Q: What surface does this minibinder cover? The target is a DUF481 domain-containing protein from Acidobacteriota.

Target sequence: MPRTALPLLLVSLSLAAAEPPAQPWTDKASLSMVSLSGNAQGQTLGLSNEFKYTGPVSSFAFNAGAVRVSTTTIAYSAVGTSPTQYDVKETRTTVTTAESYLANGRYDHTIDTAFFAFGALGWDRNVPSGISSRTVTSAGMGYAWVKTEALRFRTDLGGGYTRIKPVFETPGFQDSFGTWNLTVDFARKAGAAGLVTSNLEVSTSMKDTSAYLAVWKNAFTTNLGKRLALKVGYDCTYNNAPAYLAVDILQAGAVPPVVLGKAPVRLRKLDTVLTTSLVISL

Starting binder: SLVFEIDDDDDDFKLKLKLDGDKHTLNVKDGDIDVTLIPERTDDGTTYHTIKYGDLTIKFTHR

The two are predicted to dock like this:
């Protein structure tokens, strides 16, 4: 088995489509230019595939992607004269060539004209962000407030489970926990060729409800031809309980380096991502 | 620098991805359609995404 994920991404789901009557499914590949701001900064490339099946009462979506992560990360240092007298500096360090991966599946089942049930499973690996492996499962119920050809607006509420294997284990890190999840999902056709989408997901730990994460994803997609589309996306991730780093305080001018203590440095709560993509319908 | 290219003359389709240090370019040609994405980062850390489509040029700014 090759160690690259790319051939697996391209092959694994083309056969999952049931006998479609008249194309009840789509399969789209995207190449993306990704711009990061917040705890990580810089530009990266992305490759992804999205498969969707939509039947009368059931729908399934699978998304998989790989990102070449050559990003500028923020490194913190502290220099001072005592554990209470120091300055914190931010420096930019390019993390060369780490590949990040994700795979997500979601299944929706219509109960009646408006109510639906869902189940979802996600996995990702993002070593530059400190995640060796993260698995997220969730399930719940939702309500389709509007479900027309031109407009979709729905909300769902559920519970889930998250397991994280961090790159560095620290004492007190919660590596598994239950979650409560709320999603607001919006899509609207814009003219003959355009689509506006907006999705807000808020999740909170059942162990600590002040530890919530809000992910707001927005995109405009426009068809350029029969199989090519342009997508511009803007994503915000807000973490209400970001981690603290313990940074050595180095004595100014000391050679060899002398550590005076530890400075607590809080990571940023807000991360934003701008994505421009070319989307190819397969 | 790294160049990746898919060229399908029978289907009139060409994809070219160029990775060149700080500058990357993605171009897709599909029949008469010619679209290019060009991310750029300035010295002050501001990022621009330039989209070229025919005579149209669009820039987005991200900081």

A: The binder's six-stranded sheet lies mainly across target strands. Much of that surface is greasy, including the target's Leu31, Met33, Leu230, Leu278 and nearby loop residue Leu224. The target's Ser35, Ser37, Gln43 and Thr276 offer hydrogen bonds, and its Arg227 a positive charge. All structures here are models, so every effect on binding is a prediction.

Q: Each candidate is compared with the template, the best design so far, and mutations are always in the binder. What does Ile51Phe do? Ile51, in strand 5, rests against the target's Leu230.

A: It is expected to hurt badly. The candidate has no reliable bound position, so its contacts cannot be read. Phenylalanine is also hydrophobic, but its large, rigid ring may fit poorly where branched isoleucine sits.

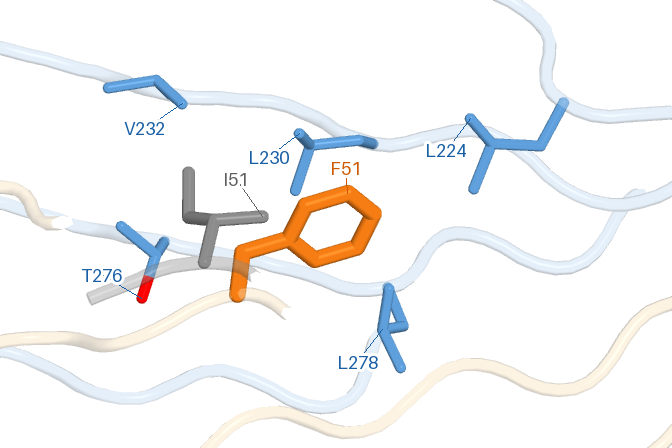
Ile51Phe near the target's Leu224, Leu230 and Thr276, with the old side chain gray, the new one orange and target residues blue. These views use one predicted model apiece and draw its polar contacts as dashes; some don't hold up in repeat predictions, and the text doesn't count them.

Q: What about Phe13Tyr + Ile51Phe + His62Phe? Besides Ile51, this changes Phe13, which meets the target's Ile280, and His62, which hydrogen-bonds to the target's Ser35 and Thr272.

A: It is a far poorer predicted binder, again without a dependable placement. Phenylalanine cannot make histidine's side-chain hydrogen bonds, but Ile51Phe alone could account for the result, so the other two mutations cannot be judged.

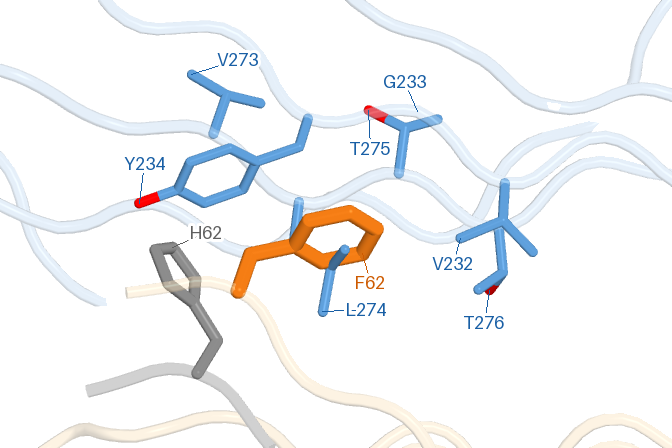
His62Phe, with the variant laid onto the template's pose, near the target's Val273, Leu274 and Thr276.

Q: And Asp11Asn? This loop aspartate forms a salt bridge and a backbone hydrogen bond with the target's Arg227.

A: It comes out ahead in the prediction and becomes the template. Asn11 keeps the backbone bond but loses the salt bridge, and the binder's Thr47 leaves the target's Gln43. Those losses do not explain a gain. Perhaps removing one charge from a run of aspartates eases repulsion within the binder, while its Asp30 still pairs with Arg227.

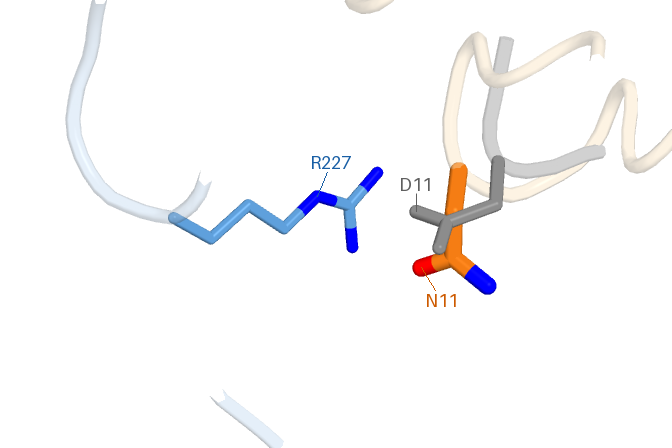
Asp11Asn beside the target's Arg227.

Q: How does Asp22Ser fare? Asp22, in a loop, only grazes the target's Gln43.

A: It ranks about the same, so the template stays. Ser22 makes a backbone hydrogen bond to Gln43, which seems to add little.

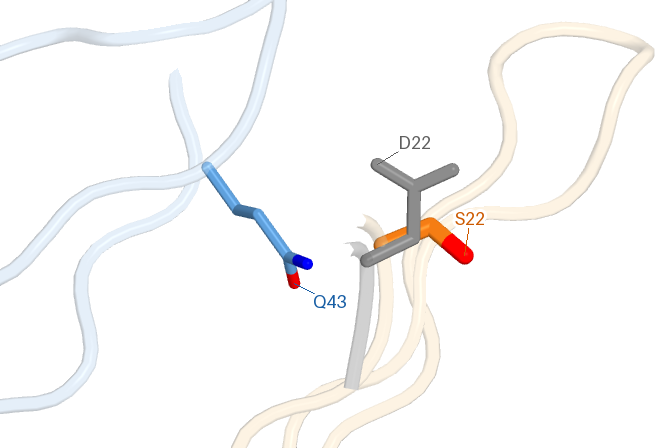
Asp22Ser beside the target's Gln43.

Q: What happens with Leu2Glu + Pro39Gln + Phe60Leu? Leu2, in strand 1, has no lasting target contact. Pro39, in strand 4, touches the target's Met33, and Phe60, in strand 6, its Val232.

A: The set is expected to enhance affinity, and all three join Asp11Asn in the template. Glu2 lies against the target's Arg3, and Leu60 still meets Val232. Gln39 keeps Met33, reaches the target's Gln43 and hydrogen-bonds to the backbone of its Val34. Glutamine offers an amide for such bonds and is better suited to a strand than proline, while glutamate complements arginine's charge. These are plausible reasons, but no single mutation can take the credit.

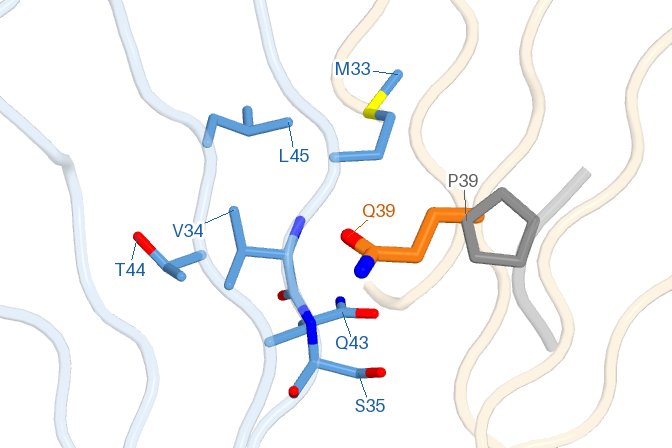
Pro39Gln near the target's Met33, Val34 and Gln43.

Q: Take Asp22Lys + Lys52Ile + Arg63Asn. In this template, Asp22 bonds through its backbone to the target's Gln43, and Arg63 likewise to its Ser37. Lys52, in strand 5, stays clear of the target.

A: The prediction is essentially level, and none is kept. Both backbone bonds survive, and Ile52 finds no partner. The binder's Gln39 trades packing against Gln43 for a hydrogen bond to it, and its Leu60 leaves the target's Val232. Backbone bonds need no particular side chain, which may explain why even a charge reversal passes.

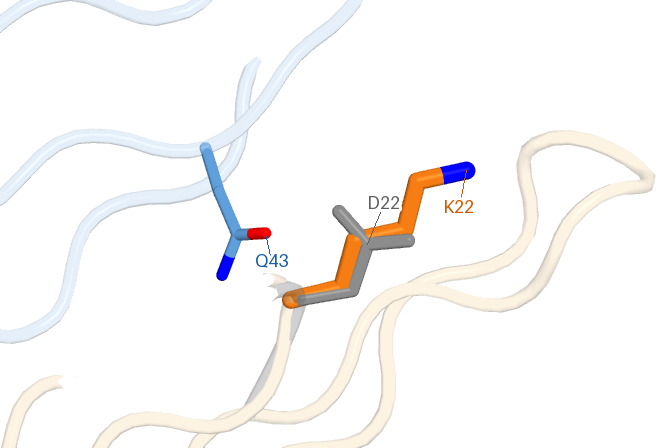
Asp22Lys beside the target's Gln43.

Q: What of Asp8Ser + His49Trp + Tyr53Phe? Asp8, in strand 1, brushes the target's Leu15. In strand 5, Tyr53 touches the target's Leu224, while His49 nestles among its Met33, Val34, Leu274 and Thr276 and hydrogen-bonds to its Ser35 and Thr276.

A: This candidate falls far behind in the prediction. Ser8 has no regular contact, and Phe53 keeps Leu224. Trp49 lies against Ser35, Leu274 and Thr276 but loses both hydrogen bonds, along with Met33 and Val34. The binder's Thr47 gains a bond to Ser35, while its His62 loses the bond to that residue's backbone and its contact with the target's Val273. Bulky tryptophan disturbing a polar network is the likeliest cause, though it is not tested alone.

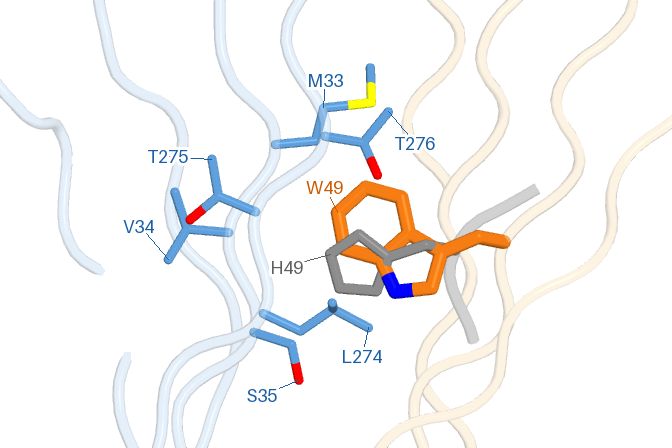
His49Trp among the target's Met33, Val34, Ser35, Leu274 and Thr276.

Q: Does Lys18Val matter? Lys18, in strand 2, has no consistent contact with the target.

A: It is expected neither to help nor to hurt, and is left out. Valine generally suits strands, but it finds nothing on the target to touch either.

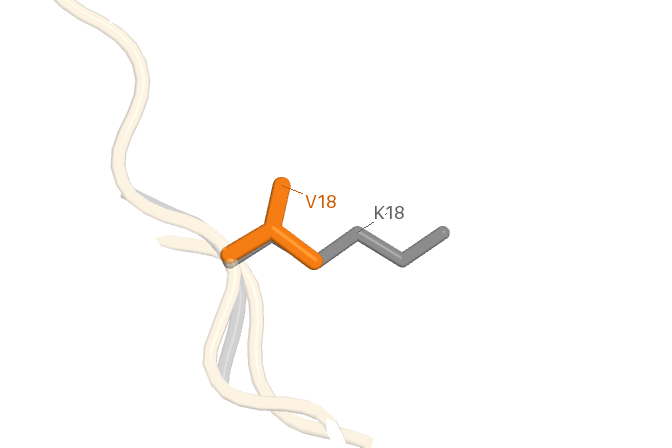
Lys18Val, with no target residue close enough to show.

Q: And Arg63Asn alone, at the terminal residue whose backbone bonds to the target's Ser37?

A: Predicted affinity hardly moves, so arginine stays. Asn63 makes the same bond, suggesting that the long, charged side chain contributes little.

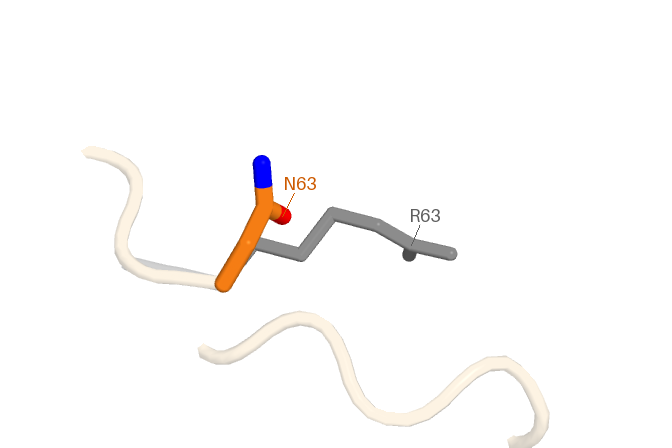
Arg63Asn, with no target residue near enough to be drawn.

Q: What does Asp22Ser do on the present template, where Asp22 already has its backbone bond to the target's Gln43?

A: It ranks level and is not adopted. Ser22 keeps the bond. Acidic, neutral and basic side chains all appear acceptable here, probably because the backbone does the work.

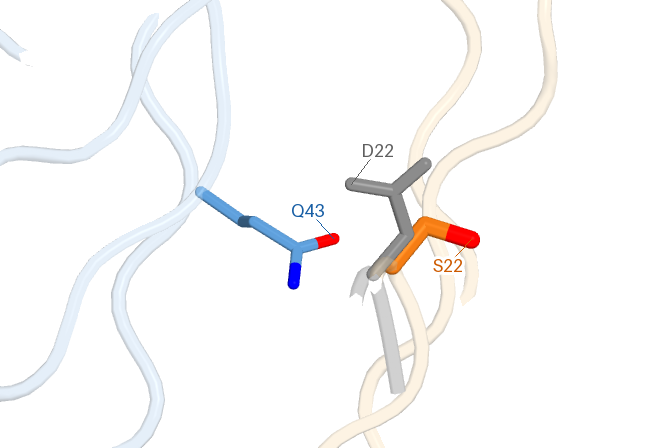
Asp22Ser on the updated template, beside the target's Gln43.

Q: How about Asp8Glu, where the aspartate just skims the target's Leu15?

A: It is an equally good predicted binder, and the template is unchanged. Glu8 keeps the charge but has no persistent contact, so that faint touch seems dispensable.

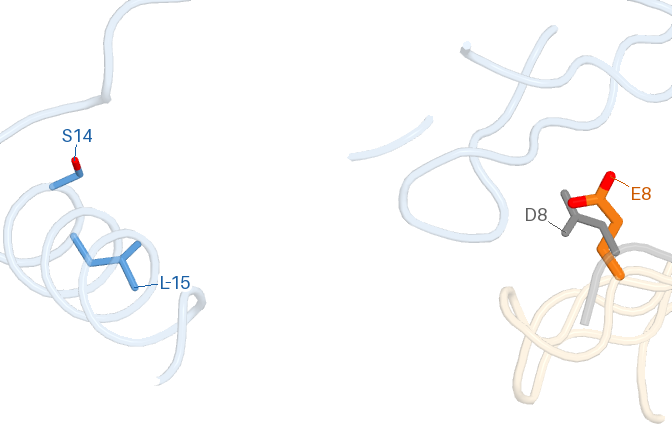
Asp8Glu near the target's Ser14 and Leu15.

Q: Consider Phe4Leu + Gly45Leu + Ile51Phe. Phe4, in strand 1, and Gly45, in strand 5, make no stable target contacts. Ile51 now meets the target's Leu230 and Thr276.

A: The combination is expected to reduce affinity. Leu4 remains out of contact, and Leu45 only brushes the target's Gln41 and Arg92. Phe51 keeps Leu230 but swaps Thr276 for the target's Leu224, and the binder's Arg41 leaves the target's Gly42. An awkward fit for the ring would agree with the earlier Ile51Phe results, though the other mutations may contribute.

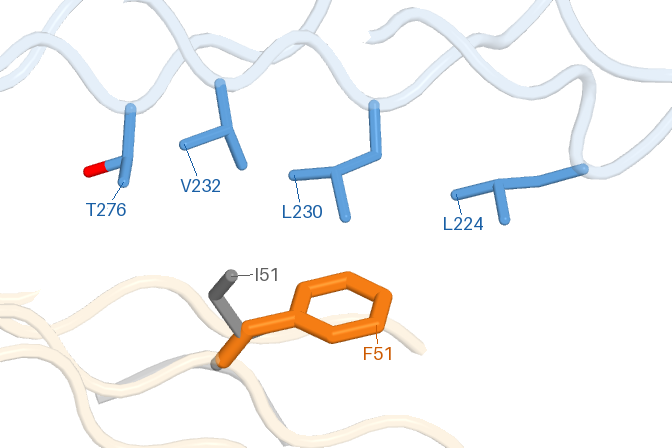
Ile51Phe among the target's Leu224, Leu230, Val232 and Thr276.

Q: What is the effect of Leu37Ser? Leu37, in strand 4, lies across the target's Thr276, Ser277 and Leu278.

A: It ranks much worse. Ser37 hydrogen-bonds to Thr276 but gives up all that packing. The binder's His24 loses the target's Met33, and the binder's His49 loses both Val34 and its bond to Ser35 on the target, although the binder's Thr47 gains one to Ser35. Small, polar serine probably leaves a hollow that unsettles its neighbors, and new hydrogen bonds do not make up for it.

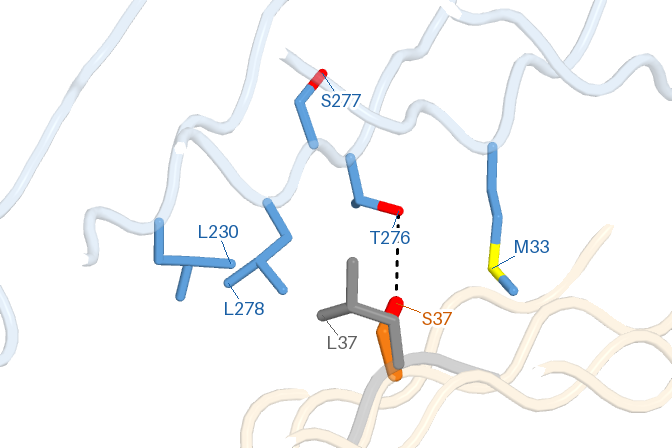
Leu37Ser near the target's Thr276, Ser277 and Leu278.

Q: And Leu26Ile? Leu26, in strand 3, sits against the target's Leu31 and Leu278.

A: It comes out even in the prediction, so leucine stays. Ile26 keeps Leu31 and exchanges Leu278 for the target's Met33. One greasy contact replaces another, apparently at no cost.

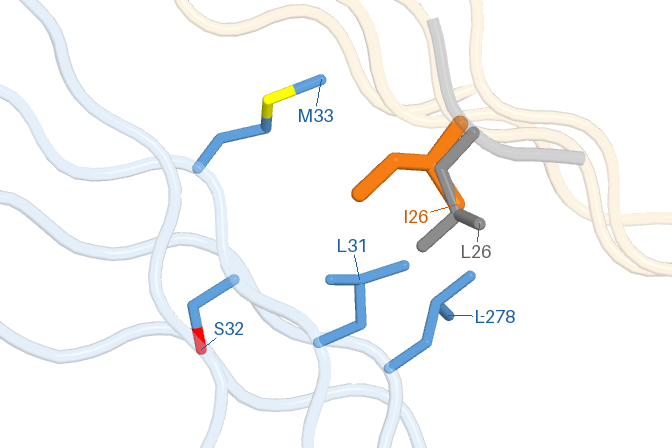
Leu26Ile among the target's Leu31, Met33 and Leu278.

Q: What does Ile51Glu do to the position that meets the target's Leu230 and Thr276?

A: It is expected to reduce affinity sharply. Glu51 holds no target contact, and the binder shifts. Its Ile33 picks up the target's Leu228 and its Thr46 the target's Ser35, while its His24, Arg41 and Thr47 lose contacts. Burying a charge against leucine is costly, which likely drives the move. Taken with the phenylalanine results, this site seems to need both hydrophobicity and a compact shape.

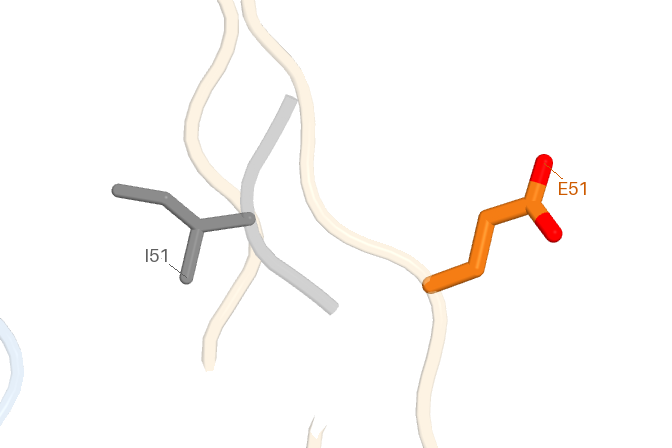
Ile51Glu, with the old binder laid onto the new pose and no target residue close enough to show.

Q: What about Gly45Tyr, where the glycine has no regular target partner?

A: Predicted binding is about the same, and it is not carried forward. Tyr45 leans on the target's Arg92 and bonds through its backbone to the target's Gln41, while the binder's Arg41 gains a backbone bond to the target's Gln43. Extra contacts at what seems to be the rim need not improve a design.

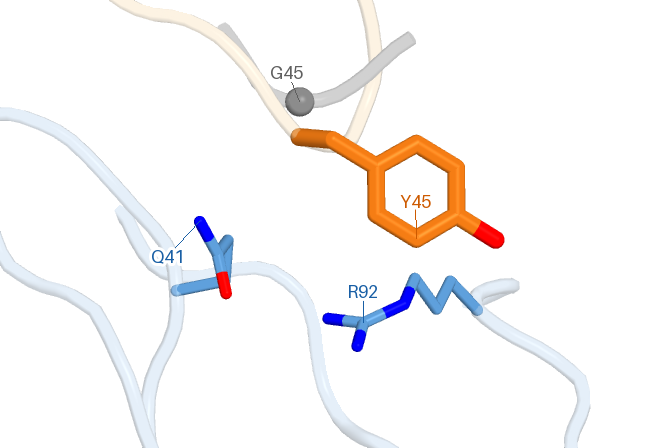
Gly45Tyr beside the target's Gln41 and Arg92.

Q: Which design is best overall?

A: The template carrying Leu2Glu + Asp11Asn + Pro39Gln + Phe60Leu. It is a far better predicted binder than the start, with a confidently modeled interface.

Final binder: SEVFEIDDDDNDFKLKLKLDGDKHTLNVKDGDIDVTLIQERTDDGTTYHTIKYGDLTIKLTHR

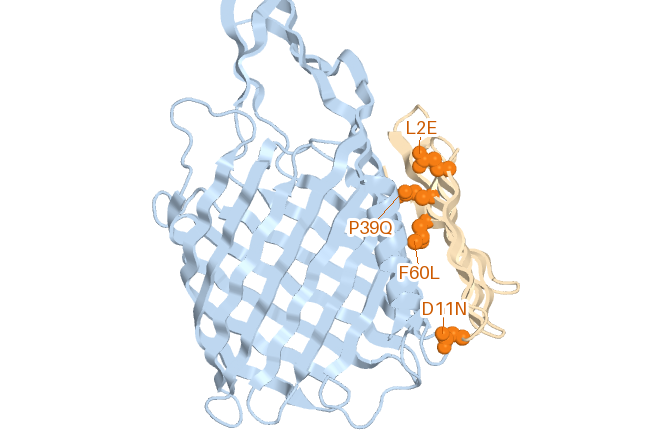
The whole final complex, with the target pale blue, the binder pale orange and the side chains that differ from the start as orange spheres.

Q: What does this target want from a binder?

A: The predictions favor aliphatic side chains at the center: the binder's Leu37 over the target's Thr276 and Leu278, Ile51 against its Leu230, and leucine or isoleucine at binder position 26 against its Leu31. The binder's Phe13, Val28, Ile33, Val35 and Tyr53 extend that hydrophobic cover, though none is tested alone.

Alongside, the best model has the binder's His49 and His62 hydrogen-bonding to the target's Ser35 and nearby threonines, so keeping both is prudent, although the evidence comes from combined mutations. Asparagine is favored over aspartate at binder position 11, and Glu2, Gln39 and Leu60 are favored as a group. Binder positions 8, 18, 22, 45 and 63 tolerate change without predicted gain.

The predictions argue against a ring or a negative charge at binder position 51, a small polar residue at 37 and, less certainly, tryptophan at 49.